# Editing a minibinder against a bacterial ferredoxin

The starting design was a helical minibinder of 70 residues, and its target was a (2Fe-2S) ferredoxin from Pseudomonadota.

Target sequence: MVVETTINPDGTDTMPHITFIDFEGTQRTVDANVGDTLMEAATSNDIPGIDADCGGACACATCHVYIDSNWQDEVGAAEDLETEMLEVAEEVKSNSRLSCQVVVTDSMDGLVVTTPESQY

Starting binder: GPEREIRREIREWRERMLRVFRLMLEKGSAEPPIRKYGSEKGFYRELYKMNFRIFRHKIRKKFGVDIELQ

The two are predicted to dock like this:
């Protein structure tokens, strides 16, 4: 017997709103699930500019994004594996992250992220 | 000349791919892709190929040269 509750008993009433800005400046805001990666939030909502060739295994650099300067402290820095993989990415900047390595948290409501012109 | 610089870039890129692979093995994060590609060797080959596409583009932009996998 399986009784499934689809209710969110932890009191998480809202999903973080995350805005993706493409290289032409077009803004797209999505509702993300806490615990998903930023890459998953983008791809499940058809955000352009993230190829994600490896599906988020940190085995490619095609989920590259730029974290808005106001959000860098909250998002945090890349670790050793991601740092190595970022050196492969196109047009790496000091605010570069691989979006598959950023886990969405409650504190990220209002997060702003820019996608590069191309992942290639 | 630029050929010497390109060879250095290739060597450094290859060493980085190996470092990434070894880090994934150490962290245990290589297990899912190893299963997907059938072996460590199979996964490393796919890691290499996926990231070569980006590297090829960077070499083309920087030096005006297309490089190929052998």
């Amino acid at each position: 017997m399986v009784v499934e509750t689809t209710i969110n008993p932890d009191g998480t009433d809202t999903m973080p709103h995350i805005t993706f800005i493409d290289f032409e400046g077009t803004q797209r805001t999505v509702d993300a699930n806490v615990g998903d990666t930023l890459m998953e939030a983008a791809t499940s909502n058809d955000i352009p500019g993230i190829d994600a060739d490896c599906g988020g295994a940190c085995a490619c650099a095609t989920c590259h994004v730029y974290i808005d300067s106001n959000w860098q402290d909250e998002v945090g820095a890349a670790e050793d594996l991601e740092t190595e993989m970022l050196e492969v990415a196109e047009e790496v900047k000091s605010n570069s992250r691989l979006s598959c390595q950023v886990v969405v948290t409650d504190s990220m409501d209002g997060l702003v992220v820019t996608t590069p012109e191309s992942q290639y | 000349g630029p050929e010497r610089e390109i060879r250095r870039e290739i060597r450094e890129w290859r060493e980085r791919m190996l470092r990434v692979f070894r880090l994934m093995l150490e962290k245990g994060s290589a297990e899912p892709p190893i299963r997907k590609y059938g072996s460590e060797k199979g996964f490393y080959r796919e890691l290499y190929k996926m990231n070569f596409r980006i590297f090829r583009h960077k070499i083309r932009k920087k030096f005006g040269v297309d490089i190929e996998l052998q």

The binder sat on the target through two helices. Helix 1 lay along the target helix bearing L81, E84 and M85, with binder R16 and R19 forming salt bridges to E84. Helix 3 ran from the target loop around D53 and A59, past V88 and Y120, to E90 and E91.

Nothing here was measured: the structures are predictions, and every effect on binding reflects how a model judged the interface. Each variant was made from, and compared with, the best design up to that point, called the reference.

## 1. H to E at position 57 and K to H at position 61

On binder helix 3, H57 rested against target Y120, and K61 formed salt bridges with target E90 and E91. Together the edits left predicted binding about level, and the reference stayed. E57 still met Y120, H61 hydrogen-bonded to E90, and binder F43 lost touch with target A59. The salt bridges seemed dispensable, unless one edit compensated for the other.

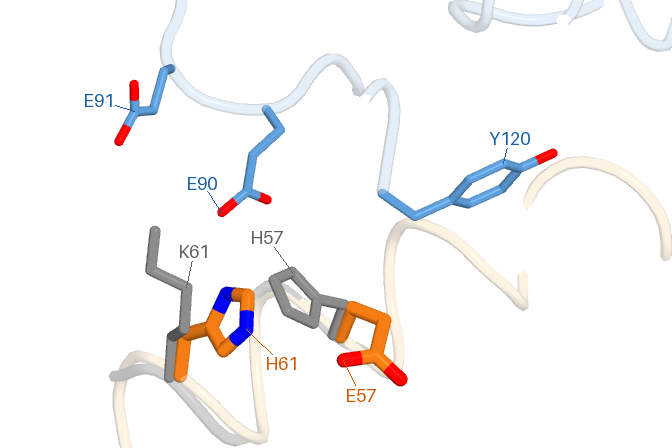
K to H at position 61 and H to E at position 57 beside target E90, E91 and Y120, with old side chains gray, new ones orange and target residues blue. Throughout, dashed lines are the polar contacts of just the one model drawn; a bond that most other predictions lack is treated as absent in the text.

## 2. N to S at position 51

Binder N51, on helix 3, hydrogen-bonded to the backbone of target A59 and touched M85 and V88. Serine brought a predicted loss and was dropped. The binder could no longer be placed reliably, perhaps because the shorter side chain could not reach that backbone.

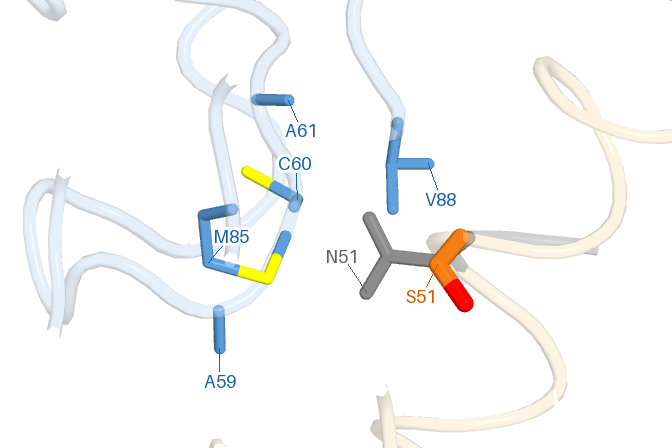
N to S at position 51, with target A59, M85 and V88.

## 3. I to A at position 54

Further along helix 3, I54 nestled among target A61, V88 and Y120. Alanine was computed to be unfavorable and was not kept. With the pose now uncertain, lost nonpolar contact was only a tentative explanation.

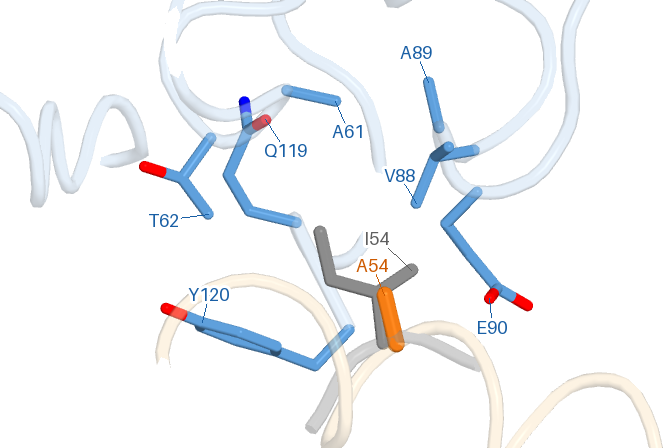
I to A at position 54, amid target A61, V88 and Y120.

## 4. L to K at position 25

L25, on binder helix 1, had no lasting contact with the target. Lysine made no appreciable difference to predicted binding, so leucine stayed. K25 also remained clear of the target, which probably explained the tolerance, although binder F43 slipped off target A59.

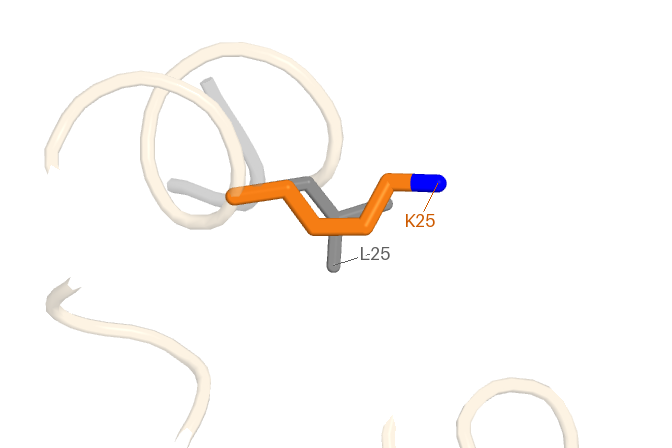
L to K at position 25, with no target residue near enough to draw.

## 5. K to T at position 27 and M to S at position 50

Binder K27, on helix 1, leaned on target L81, while M50, on helix 3, covered target D53 and C54. The pair was predicted to diminish binding and was discarded. No dependable pose emerged. Both shorter side chains may have fallen short of the target, but their effects could not be separated.

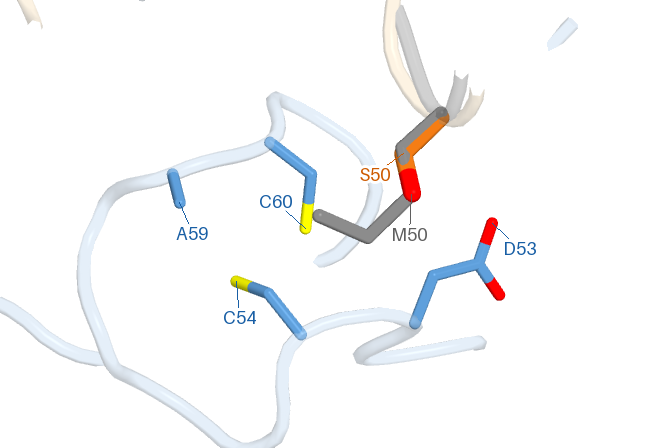
M to S at position 50, near target D53, C54, A59 and C60.

## 6. M to K at position 24

M24, on binder helix 1, bridged target A59 and L81. The result with lysine was a predicted loss, and methionine stayed. The docking became uncertain, plausibly because a charged group is costly to bury between nonpolar residues.

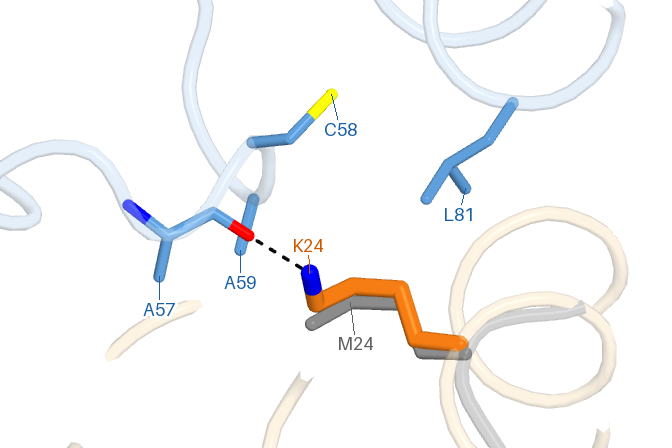
M to K at position 24, beside target A59 and L81.

## 7. V to M at position 20

A turn earlier on helix 1, V20 fitted against target L81, E84 and M85. Methionine was computed to be unfavorable and was set aside. The model settled on no clear arrangement. Since both residues are hydrophobic, the long, flexible chain may have been the wrong shape.

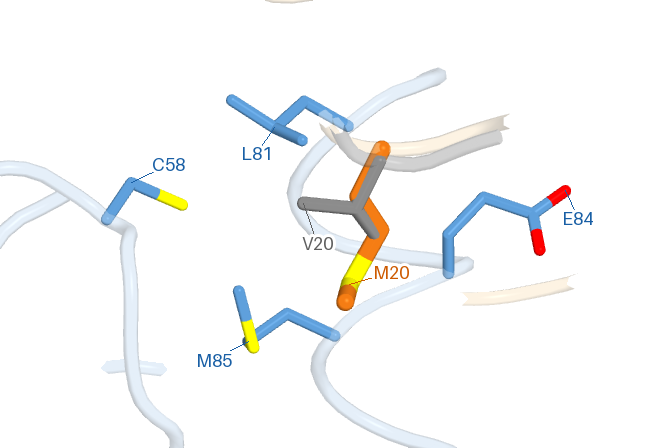
V to M at position 20, facing target L81, E84 and M85.

## 8. K to G at position 58

Binder K58, on helix 3, hydrogen-bonded to the backbone of target E87, V88 and A89. Glycine gave a predicted loss and was not adopted. The pose was unreliable. Lysine had probably capped the exposed carbonyls at the end of the target helix, which glycine cannot do, and glycine may also have loosened the binder's own helix.

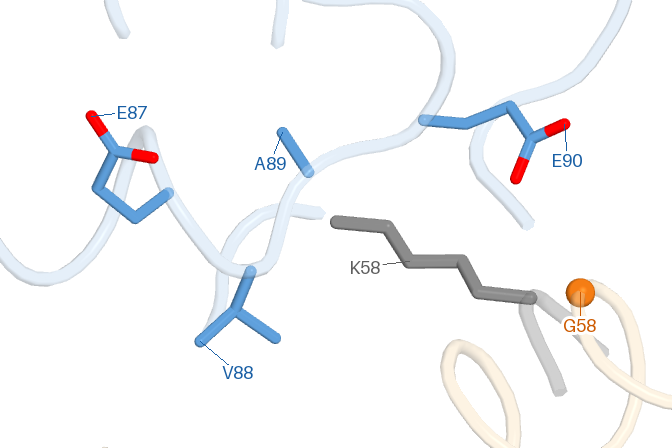
K to G at position 58, by target E87, V88 and A89.

## 9. M to E at position 24

This variant returned to binder M24, between target A59 and L81. Glutamate was predicted to diminish binding, leaving the reference unchanged. Again the placement was doubtful. With both charges disfavored, the site appeared to need nonpolar character.

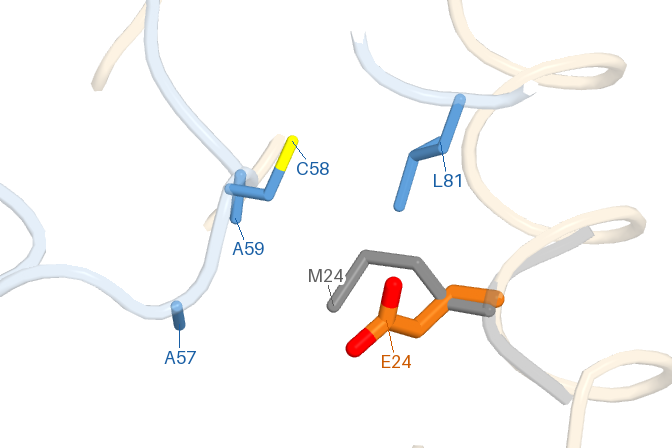
M to E at position 24, beside target A59 and L81.

## 10. I to S at position 54

Binder I54, the contact with target A61, V88 and Y120, was edited again. Predicted binding was essentially unchanged, and isoleucine was retained. S54 only grazed target T62, V88, Q119 and Y120. Binder L23 picked up target E84, while F43 lost A59 and M50 lost D53. These contacts did not explain why serine was tolerated when alanine was not, but bulk alone could not be the requirement.

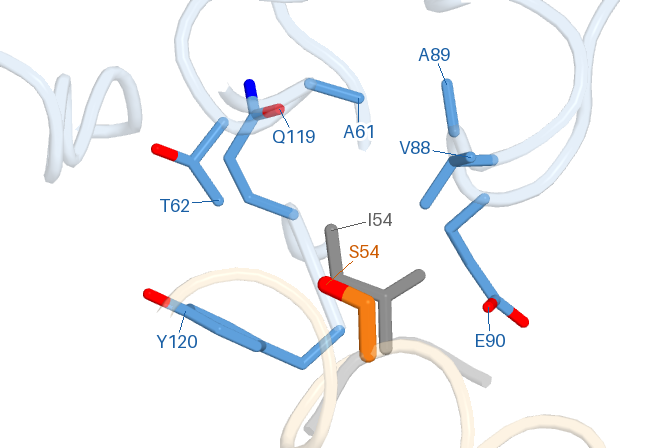
I to S at position 54, among target T62, V88, Q119 and Y120.

## 11. L to H at position 23

L23, on binder helix 1, lay against target D80 and L81. A predicted loss followed, and histidine was rejected. No trustworthy pose was found; a flat, polar ring probably covered L81 less well than leucine had.

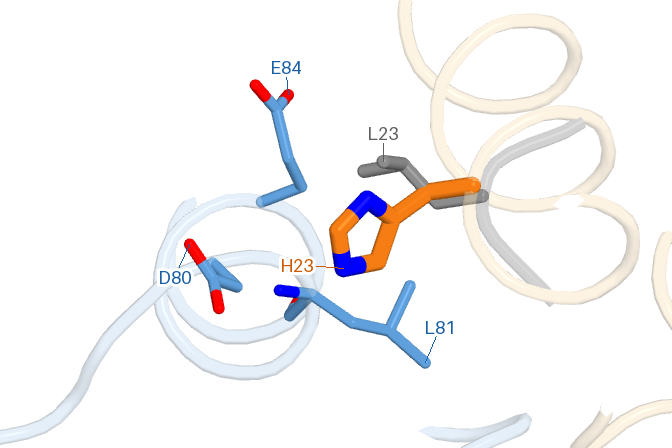
L to H at position 23, near target D80, L81 and E84.

## 12. M to P at position 24 and R to V at position 53

Binder M24 touched target A59 and L81, and R53, on helix 3, lay against target Y120. The combination was computed to be unfavorable and went no further. The binder's position was poorly defined. Proline likely distorted helix 1 besides giving up methionine's reach, though the valine may have contributed.

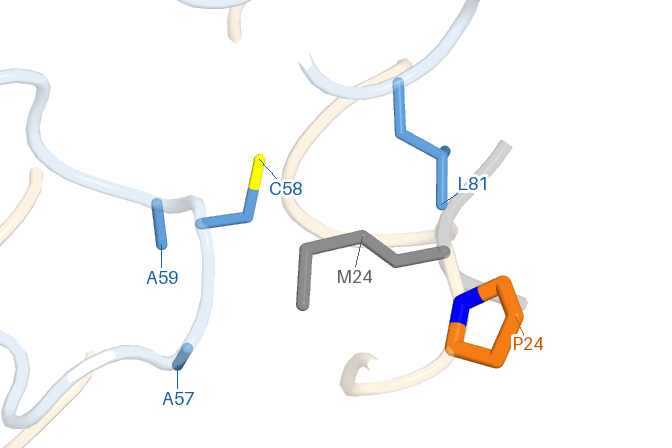
M to P at position 24, beside target A59 and L81.

## 13. W to F at position 13

W13, on binder helix 1, only brushed target V88. Phenylalanine produced a predicted gain, and this variant became the reference. F13 made no persistent target contact, while binder F43 lost target A59 and M50 lost D53. The contacts offered no explanation, though the smaller ring may have been easier to accommodate at the edge of the interface.

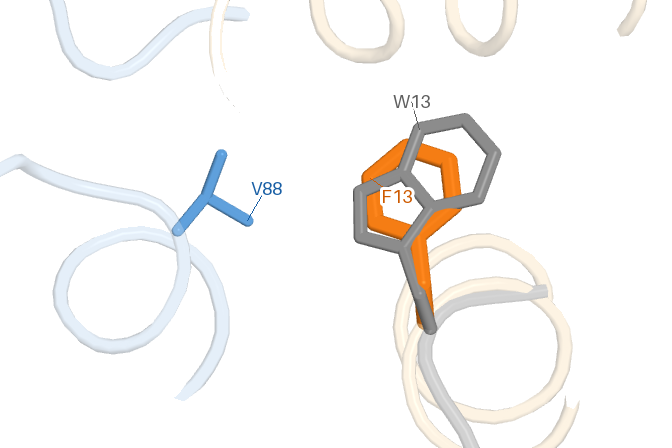
W to F at position 13, near target V88.

## 14. N to F at position 51 and K to L at position 58

In the new reference, binder N51 hydrogen-bonded to the backbone of target A59 and touched V88, and K58 bonded to the backbone of E87, V88 and A89. The predicted loss was large, and both edits were discarded. No credible pose remained. Neither hydrophobic side chain could supply those hydrogen bonds, a likely cause that fitted the earlier single edits at both positions.

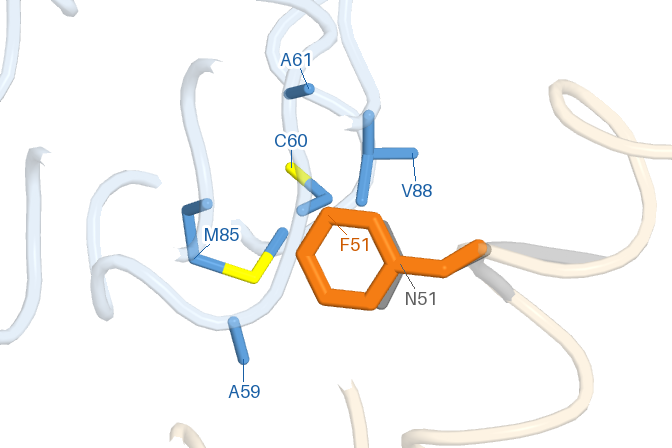
N to F at position 51, with the variant laid onto the earlier design's pose near target A59, M85 and V88.

## 15. F to M at position 13 and L to S at position 47

Binder F13 had no stable target partner, whereas L47, on helix 3, rested on target A59. These edits were predicted to diminish binding and were not kept. M13 stayed off the target, and S47 hydrogen-bonded to the A59 backbone. Binder M17 also reached target M85, F43 regained A59 and M50 regained D53. The added contacts evidently did not make a better interface, and neither edit could be singled out.

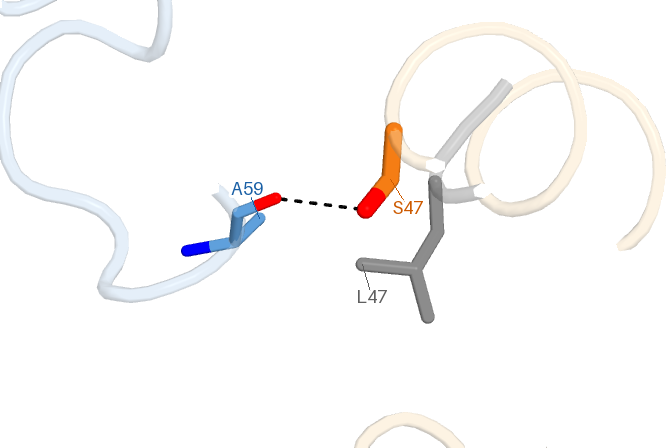
L to S at position 47, next to target A59.

## 16. R to H at position 16

R16, on binder helix 1, lay against target E84 and E87 and formed a salt bridge with E84. Histidine was computed to be unfavorable, so arginine stayed. H16 still touched E87 and hydrogen-bonded to E84, but the salt bridge was gone. A shorter, mostly neutral side chain probably suited this acidic surface less well.

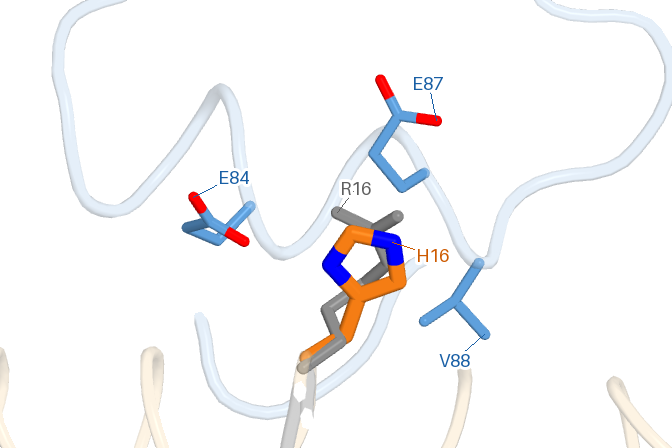
R to H at position 16, facing target E84 and E87.

## 17. I to R at position 10 and I to V at position 54

I10, on binder helix 1, made no sustained target contact, while I54 sat among target A61, V88 and Y120. The pair was predicted to boost binding, and both edits entered the reference. R10 likewise had no regular partner. V54 kept V88 and Y120 and exchanged A61 for A89. Valine may have fitted better, or arginine may have complemented the acidic target from a distance; neither was tested alone.

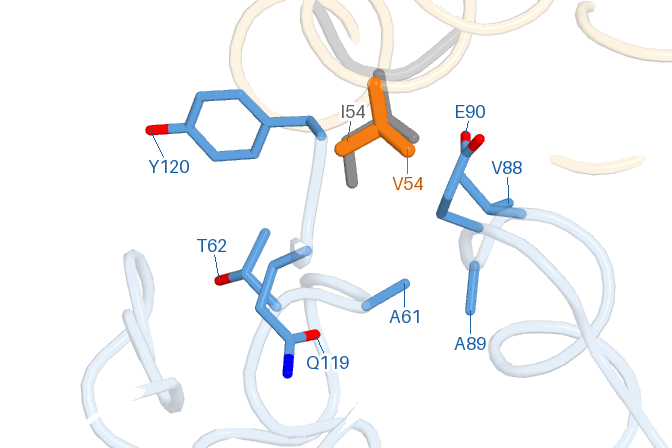
I to V at position 54, amid target A61, V88, A89 and Y120.

## 18. V to I at position 20

Binder V20 still faced target L81, E84 and M85. Isoleucine gave a predicted gain and was carried forward. I20 met the same residues, and binder M50 now also touched target C60. Unlike methionine, isoleucine keeps valine's branching near the backbone, so it probably filled a little more space while preserving the fit.

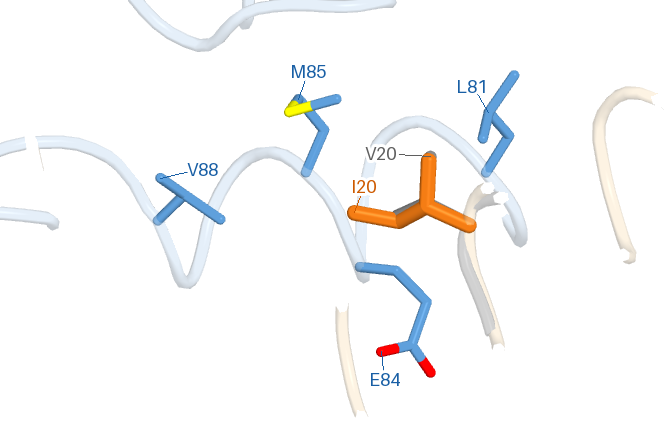
V to I at position 20, facing target L81, E84 and M85.

## The final design

The best design was variant 18, which carried I to R at position 10, W to F at position 13, V to I at position 20 and I to V at position 54.

Final binder: GPEREIRRERREFRERMLRIFRLMLEKGSAEPPIRKYGSEKGFYRELYKMNFRVFRHKIRKKFGVDIELQ

Its predicted gain over the start was large, and its interface was modelled with confidence. In this complex, binder F13 did touch target V88, and both K27 and R53 formed salt bridges, with target D80 and D53 respectively.

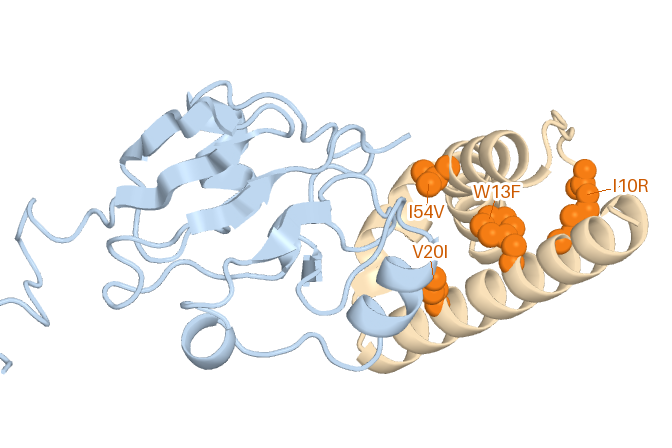
The whole final complex, with the target pale blue, the binder pale orange and side chains that differ from the start as orange spheres.

## What this target wants from a binder

The predictions favored nonpolar cover for target L81, M85 and A59, supplied by binder I20, L23 and M24. Position 20 did best with a branched side chain and poorly with methionine. Histidine at 23 and either charge at 24 were disfavored.

They also favored polar side chains that reach the target's backbone: binder N51 for A59, and K58 for E87 through A89. Shortening either was unfavorable, and making both hydrophobic gave the largest predicted loss. Arginine was preferred over histidine at binder position 16, opposite target E84, whereas the salt bridges from K61 appeared more negotiable.

At the edge, phenylalanine was favored over tryptophan at binder position 13. Valine suited position 54, against target V88 and Y120, although it was tested only alongside R10. Binder K27, L47, M50 and R53 were changed only in unfavorable pairs, so the predictions gave tentative support to keeping them.